# Designing a minibinder against a Mg chelatase-related protein

The target is the Mg chelatase-related protein C-terminal domain-containing protein of Actinobacteria bacterium BACL15 MAG-120619-bin91.

Target sequence: MDRIDLRVQVEPVGRVDMARNELGESSQVIRERVIAARQVAEKRFAGMGWSLNSQIPARALRSTFQPERGAMNFLHDELDREHITARGLHKIIRTSWSFADLHGHSVPTMQDVQDAHAMRGKVEA

Starting binder sequence: SLKRILRELEKVFEEGVRKKESLASVQQAFIIIAIAFAEKEELEEVLKKIEELDRRYREALNQ

The two are predicted to dock like this:
């Protein structure tokens, strides 16, 4: 419950949705990508006592499992501007690891962090 | 819990299907949950839910 806070925003019914009319990737492609991403994460955490990105302890987020430096600078700026809380920072980092695993990145990039930040929505509780 | 989060997302997904909204963001949320949260025993259930909702969406678009 308090490890990842996902706030999903649905685009208003409207003009853009009528033009697309699709969900994106097929479910079979999605299955294959999810399984691959899970295997990357499980290998990464071998021997550490957890197996899921949602389970990364806070101390590890501050050391071994930080995103790339530019992405961390962006998050610290967001924290300084009070757009996110410290708990929100940790949740965004955990989510960014899942985006990295999906995208084949060894550490979360700026884009992975931005995707994770957007998924939480614009207000952090 | 994971099951509560999935039920909430499914409700948003189903309402979007009825209204023929773009559901790419909801689909991506299911994918991230499957990668980040699903215990080994839960993963197949989450993947099957993704597949079921995709099928229902495509069926609704055909009508």

Every structure and every effect on binding described here is predicted by computation, not measured.

## The first loop and the central helix

Trial 1 combines S22N and Y57R, and the modelled interface is essentially unchanged. In the loop after the binder's first helix, S22 rests against target D17, whereas N22 only grazes target E11 and L23. Position 57, in the third helix, has no lasting contact as either tyrosine or arginine. Neither mutation is kept in the parent sequence, the best design so far and the basis of each new trial.

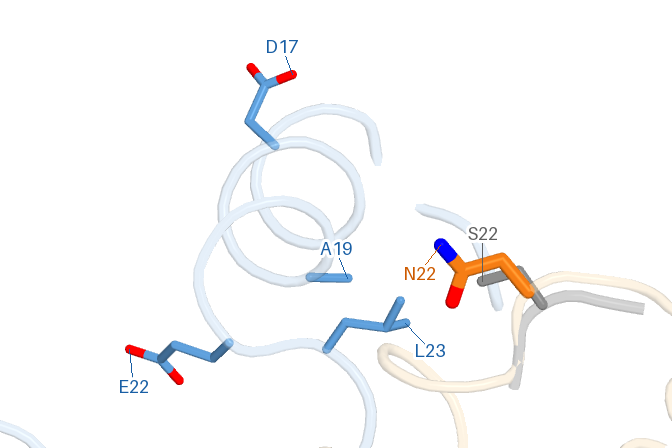
S22N near target D17, A19, E22 and L23, with the old side chain in gray, the new one in orange and target residues in blue. These views use one predicted model apiece and draw its polar contacts as dashes; some don't hold up in repeat predictions, and the text doesn't count them.

In trial 2, I33K and E44F make the modelled interaction much weaker. Binder I33, in the central second helix, packs against target L6, and binder E44, in the third, forms a salt bridge with target R31. The variant has no reliably predicted placement on the target. A charge in a hydrophobic contact and the removal of an ion pair are both plausible causes, and both mutations are discarded.

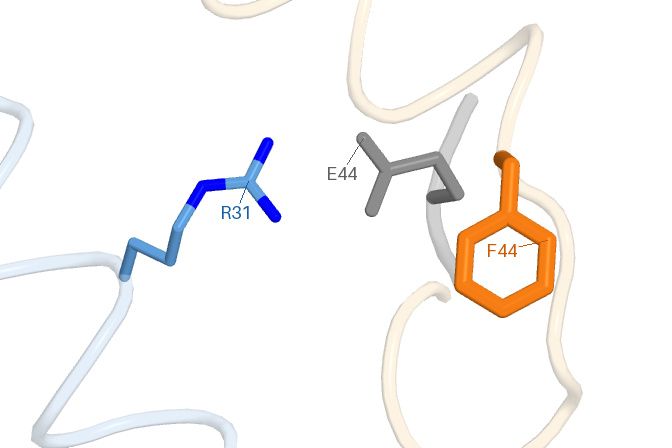
E44F beside target R31, with the variant laid onto the earlier design's pose.

Trial 3 tests Q27N, which is expected to make little difference. The shorter amide no longer reaches target L23 from the central helix, while binder S22 gains a backbone hydrogen bond with target E11. These changes may offset each other, and the parent sequence keeps Q27.

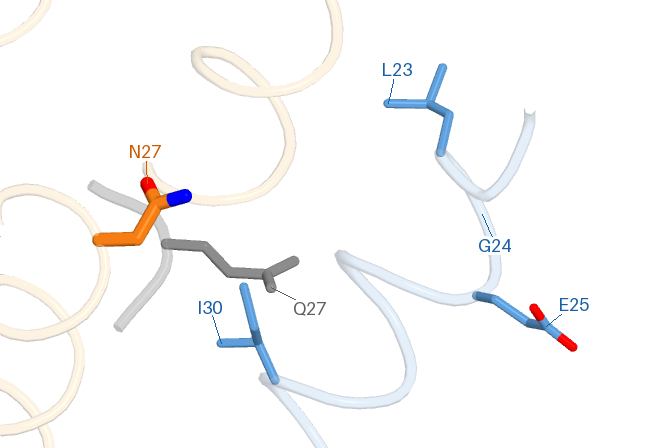
Q27N with target L23, G24, E25 and I30.

With A36V and L43E in trial 4, the modelled interface improves greatly. Binder A36, at the end of the central helix, hydrogen-bonds through its backbone to target S54; the bulkier valine instead packs against target T95. In the third helix, L43 lies against target R38, and glutamate preserves that packing while adding a salt bridge. This is a natural match, since arginine offers both a hydrocarbon stem and a positive tip.

The binder also shifts on the target. Its L23 and Q27 settle against target G24, and Q27 hydrogen-bonds to the backbone of target E25, while binder L9 leaves target V8 and binder Q28 leaves target M119. The gain cannot be assigned to either mutation alone, and both enter the parent sequence.

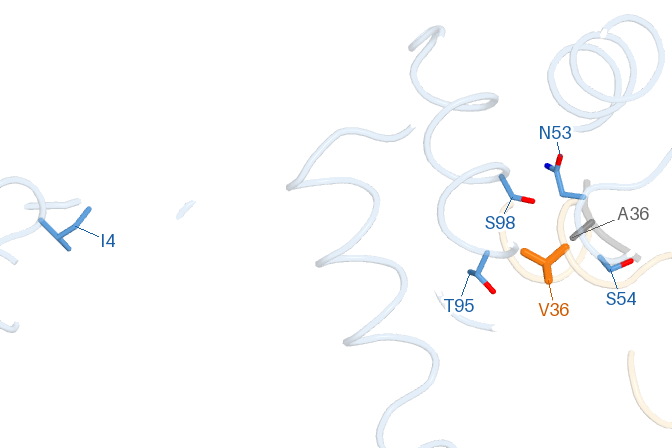
A36V among target I4, N53, S54, T95 and S98.

## The third helix and its neighbours

Trial 5 introduces R58A, and the modelled interface deteriorates sharply. In the current parent sequence, R58 extends from the third helix to hydrogen-bond with the backbone of target E25. Alanine has neither the reach nor a side-chain donor, and the variant finds no convincing binding position. Because this is a single mutation, it points directly to R58, which probably helps fasten the binder to this target loop. The arginine stays.

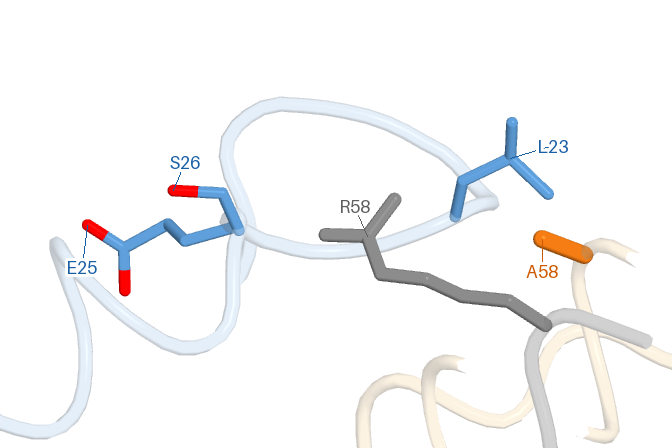
R58A near target L23, E25 and S26.

The pair in trial 6, L23T and D54E, is expected to hurt binding. Binder L23, at the start of the central helix, packs against target G24, but the smaller, more polar threonine merely brushes target E22. Neighbouring binder A24 also loses its contact with target N21. In the third helix, E54 retains the hydrogen bond that D54 makes to target S27. The lost packing is therefore the likelier explanation, although it is not tested separately, and the pair is dropped.

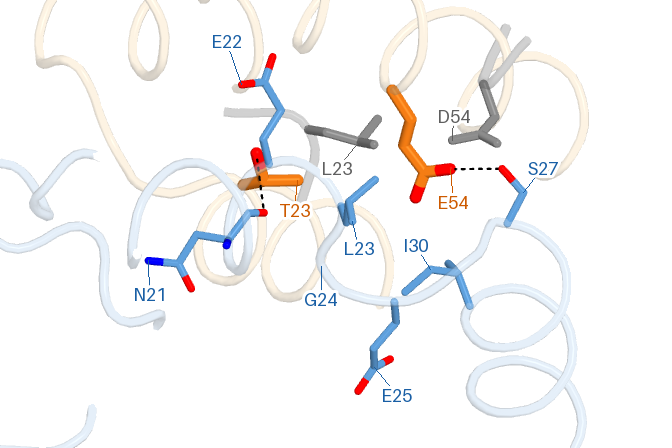
L23T and D54E with target N21, E22, L23, G24, E25, S27 and I30.

When trial 7 pairs S22G with E51L, the modelled interaction gets weaker. Binder position 22 hardly meets target N21 with either residue. In the third helix, E51 gives up its salt bridge with target R31, and leucine packs against target S27 and I30 instead. New contacts appear elsewhere, including hydrogen bonds from the backbones of binder L23 and S25 to target N21, without making up the difference. The ion pair may be worth more than the added packing, or glycine may loosen the loop. Neither mutation is retained.

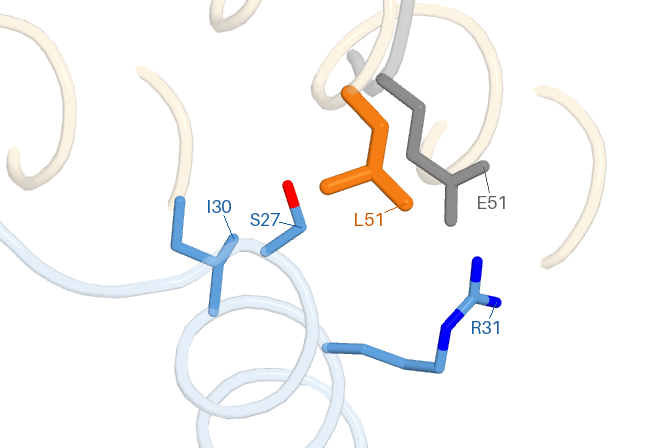
E51L beside target S27, I30 and R31.

Trial 8 makes F37L and L47S, which are expected to hurt binding severely. Binder F37 has no persistent contact at this stage, and leucine only skims target V123. Binder L47, by contrast, fits against target V34, I35 and the stem of R31, and serine keeps just a faint contact with R31. Binder I35 also loses its packing against target R38. A small hydroxyl side chain covers this nonpolar patch poorly, which makes L47S the main suspect. The parent sequence is unchanged.

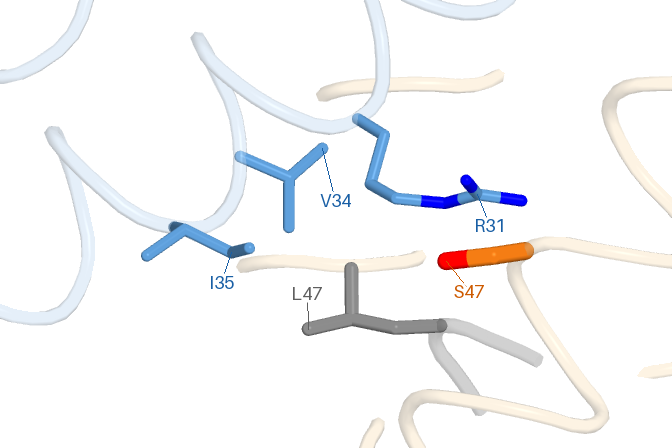
L47S facing target R31, V34 and I35.

## The first helix and the face of the central helix

Trial 9 changes a single residue, E8S, and the modelled interaction gets stronger. Glutamate at this position in the first helix has no stable partner, whereas serine hydrogen-bonds to the backbone of target E124. Binder F37 now packs against target S54 and V123 as well. A short, neutral side chain probably approaches the target's acidic C-terminal tail more easily than a negatively charged one. E8S joins the parent sequence.

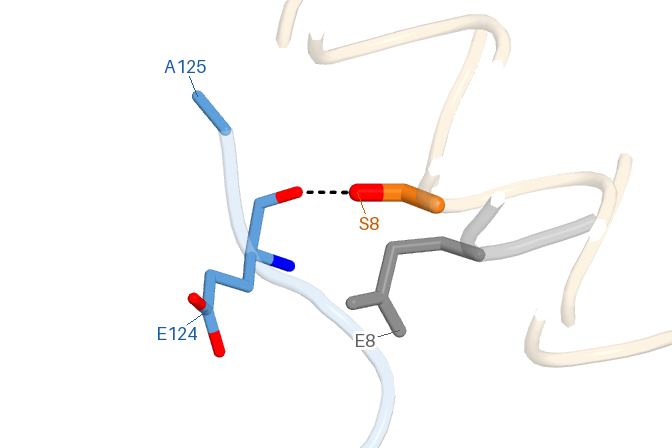
E8S next to target E124 and A125.

Under Q27R and I32F in trial 10, the modelled interface deteriorates markedly. Like Q27, R27 hydrogen-bonds to the backbone of target E25 and touches I30, but it no longer packs against G24 and E25. Binder I32 sits against target S98, F99, M119 and V123; phenylalanine keeps F99 and M119 and reaches L102 while losing the others. The binder shifts, pulling its L23 off target L23 and G24 and breaking the backbone hydrogen bond from its V36 to target S54. The larger side chains may fit only by displacing the central helix. Both are rejected.

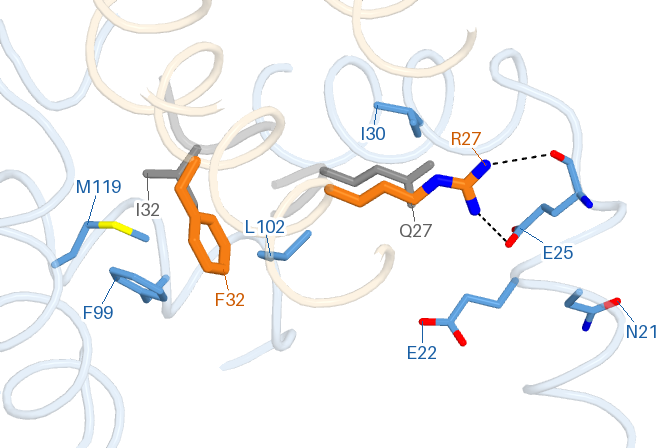
I32F and Q27R with target N21, E22, E25, I30, F99, L102 and M119.

Trial 11 brings in Q27Y and K40R, and the modelled interaction becomes far weaker. Tyrosine packs against target S26 and I30 but lacks the glutamine's hydrogen bond to the backbone of E25. At the start of the third helix, K40 forms a salt bridge with target E42, which arginine fails to maintain despite carrying the same charge. Again the binder moves and its L23 loses its packing. Together with trial 10, this suggests that position 27 has little room for bulk, though each trial includes a second mutation. The parent sequence keeps Q27 and K40.

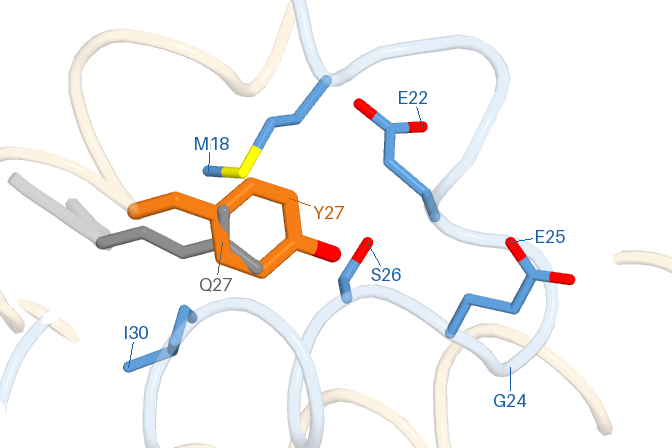
Q27Y among target M18, E22, G24, E25, S26 and I30.

In trial 12, I31K and V36S are expected to help binding. Binder I31 packs against target I30, V34 and L102. Lysine preserves this packing, presumably through its long hydrocarbon stem, and adds a salt bridge with target E25, although it also comes close to the like charge of target R33.

Binder V36, which by now packs against target S54 and hydrogen-bonds to it through the backbone, gives way to a smaller, polar residue. S36 keeps that bond, adds a backbone-to-backbone one with S54, and hydrogen-bonds to target S98. Either mutation or both could account for the gain, and they are carried forward together.

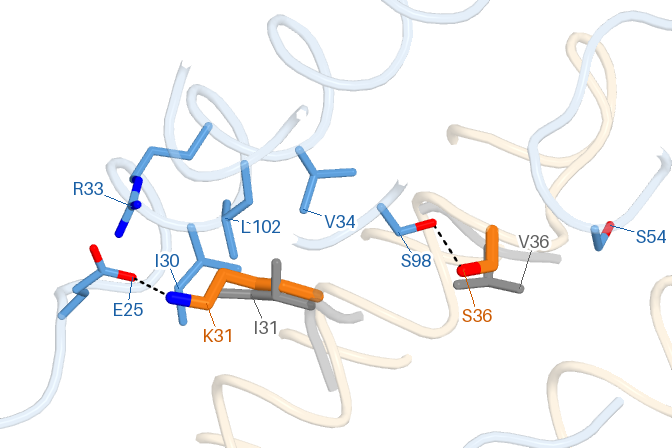
I31K and V36S with target E25, I30, R33, V34, S54, S98 and L102.

## Around the rim of the interface

Trial 13 applies E43Q and R58K, and the modelled interface deteriorates substantially. Binder Q43 still packs against target R38, but a neutral hydrogen bond replaces the salt bridge. Binder K58, shorter than arginine and without its guanidinium group, loses the hydrogen bond to the backbone of target E25. Farther away, binder S8 and E21 lose their links to target E124 and K122 as new contacts form around target V8 to V10. The result agrees with trial 5 and suggests that positive charge alone is not enough at position 58, though E43Q may share the blame. Neither mutation is adopted.

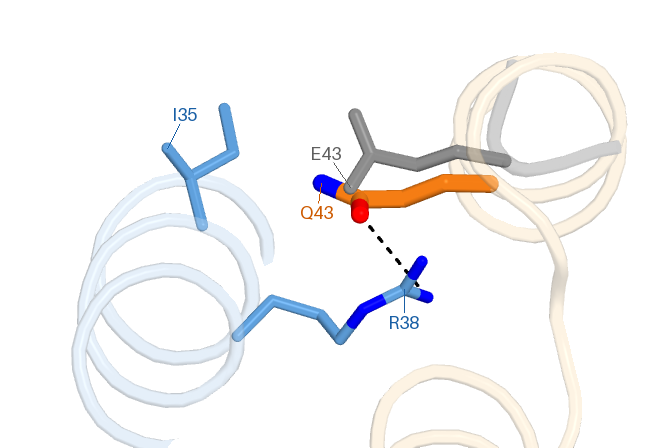
E43Q beside target I35 and R38.

After K20M and D54S in trial 14, the modelled interaction is about as strong as before. Binder position 20, in the loop, stays clear of the target with either residue. Binder S54 lacks the aspartate's hydrogen bond to target S27 and only grazes I30, and the salt bridge from binder K40 to target E42 also disappears. These polar contacts seem dispensable, perhaps because water can replace them. The parent sequence remains as it is.

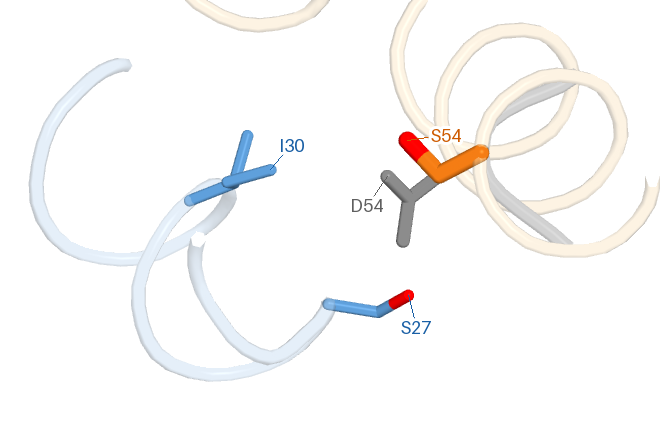
D54S near target S27 and I30.

Trial 15 joins E21Q to F37M, with no appreciable effect on the modelled interface. In the binder's loop, the salt bridge from E21 to target K122 becomes a hydrogen bond. Binder F37 lies against target S54, V123, E124 and A125, of which methionine retains only E124. Other contacts go too, including the hydrogen bond from binder S8 to target E124. The contacts do not explain why these losses cost so little. The pair is not kept.

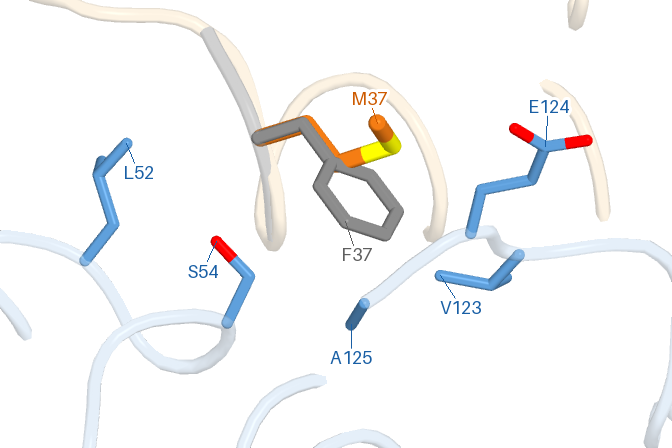
F37M with target L52, S54, V123, E124 and A125.

V12E, in trial 16, is expected neither to help nor to hurt. Valine in the first helix scarcely reaches target K122, while glutamate packs against it and forms a salt bridge. Binder A29 meanwhile loses contact with target M119. Since binder E21 already pairs with K122, another acid may have little to add, and V12 stays.

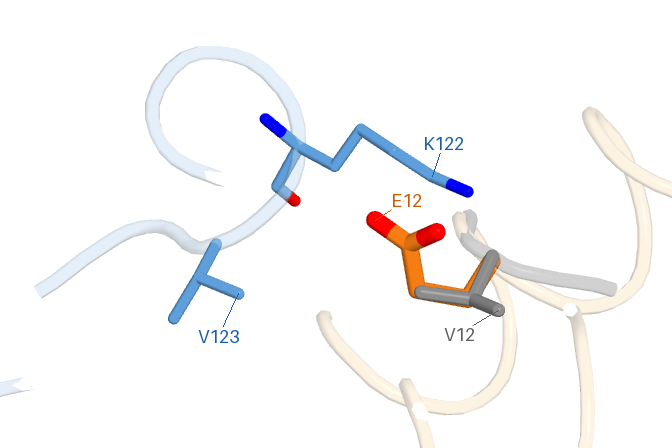
V12E next to target K122 and V123.

Trial 17 shortens an acidic side chain with E21D, and the modelled interaction holds steady. Aspartate still forms the salt bridge with target K122, so this loop position appears tolerant of length. The pairing of binder K40 with target E42 lapses, again without evident cost. The parent sequence retains E21.

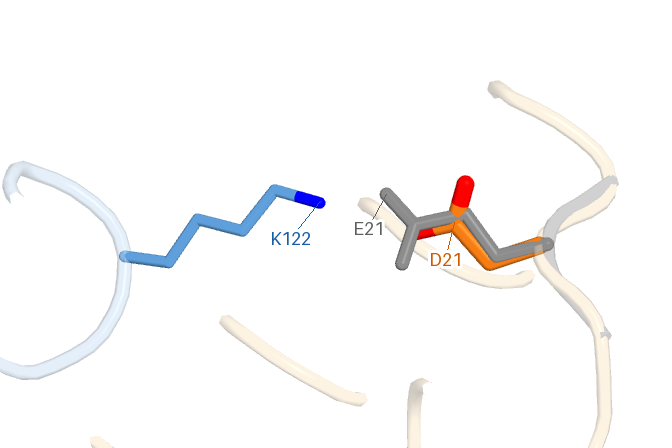
E21D beside target K122.

Trial 18 combines R4L and Q28N and leaves the modelled interface much the same. Binder R4 packs against target A125, which leucine hardly reaches. Binder Q28 lies against target F99 and M119, whereas the shorter asparagine keeps only a trace of the M119 contact. Binder F37 also parts from target E124. These contacts appear to contribute little, and neither mutation is taken up.

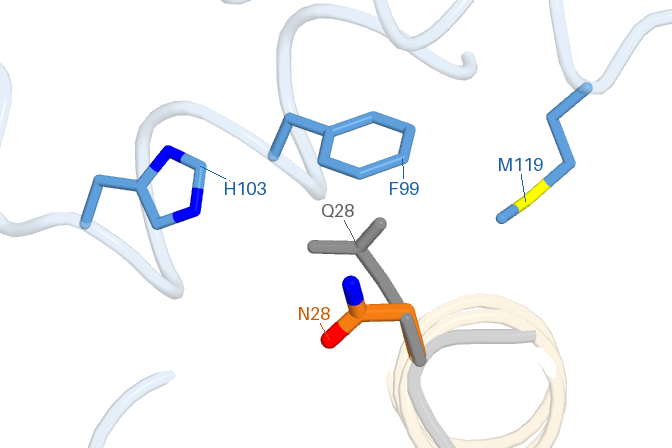
Q28N with target F99, H103 and M119.

## What the target wants from a binder

The best design overall is the one from trial 12. It differs from the start by E8S, I31K, A36S and L43E, and its modelled interface is greatly improved and confidently predicted.

Final binder sequence: SLKRILRSLEKVFEEGVRKKESLASVQQAFKIIAISFAEKEEEEEVLKKIEELDRRYREALNQ

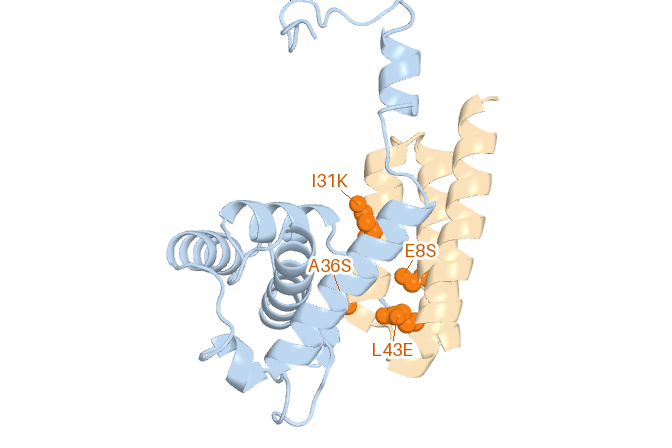
The whole final complex, with the target in pale blue, the binder in pale orange and the side chains that differ from the start as orange spheres.

The predictions favor a hydrophobic centre made of aliphatic side chains. Binder I32 and I35 together cover target V34, A37, S98, F99, L102 and M119, binder I33 meets target V123, and binder L47 covers target V34 and I35. Binder L23 extends the packing to target G24.

Around this centre, they favor polar groups matched to particular partners. The clearest single-mutation evidence supports arginine at binder position 58, reaching the backbone of target E25, and serine at position 8, beside the acidic tail. Paired mutations support acids at binder positions 43, 44 and 51, facing target R38 and R31. They also support lysine at 31, which both packs and reaches target E25, and serine at 36, between target S54 and S98. Position 27 suits a modest amide, with glutamine able to bond to the target's E25 backbone.

The changes to avoid are replacing R58, removing the acids that face the target's arginines, adding bulk at binder positions 27 and 32, and making positions 23, 33 or 47 polar, though all but the first rest on paired mutations. Binder positions 4, 12, 20, 21, 28 and 54 tolerate some change, and an extra salt bridge at the rim does not by itself make the modelled interaction stronger.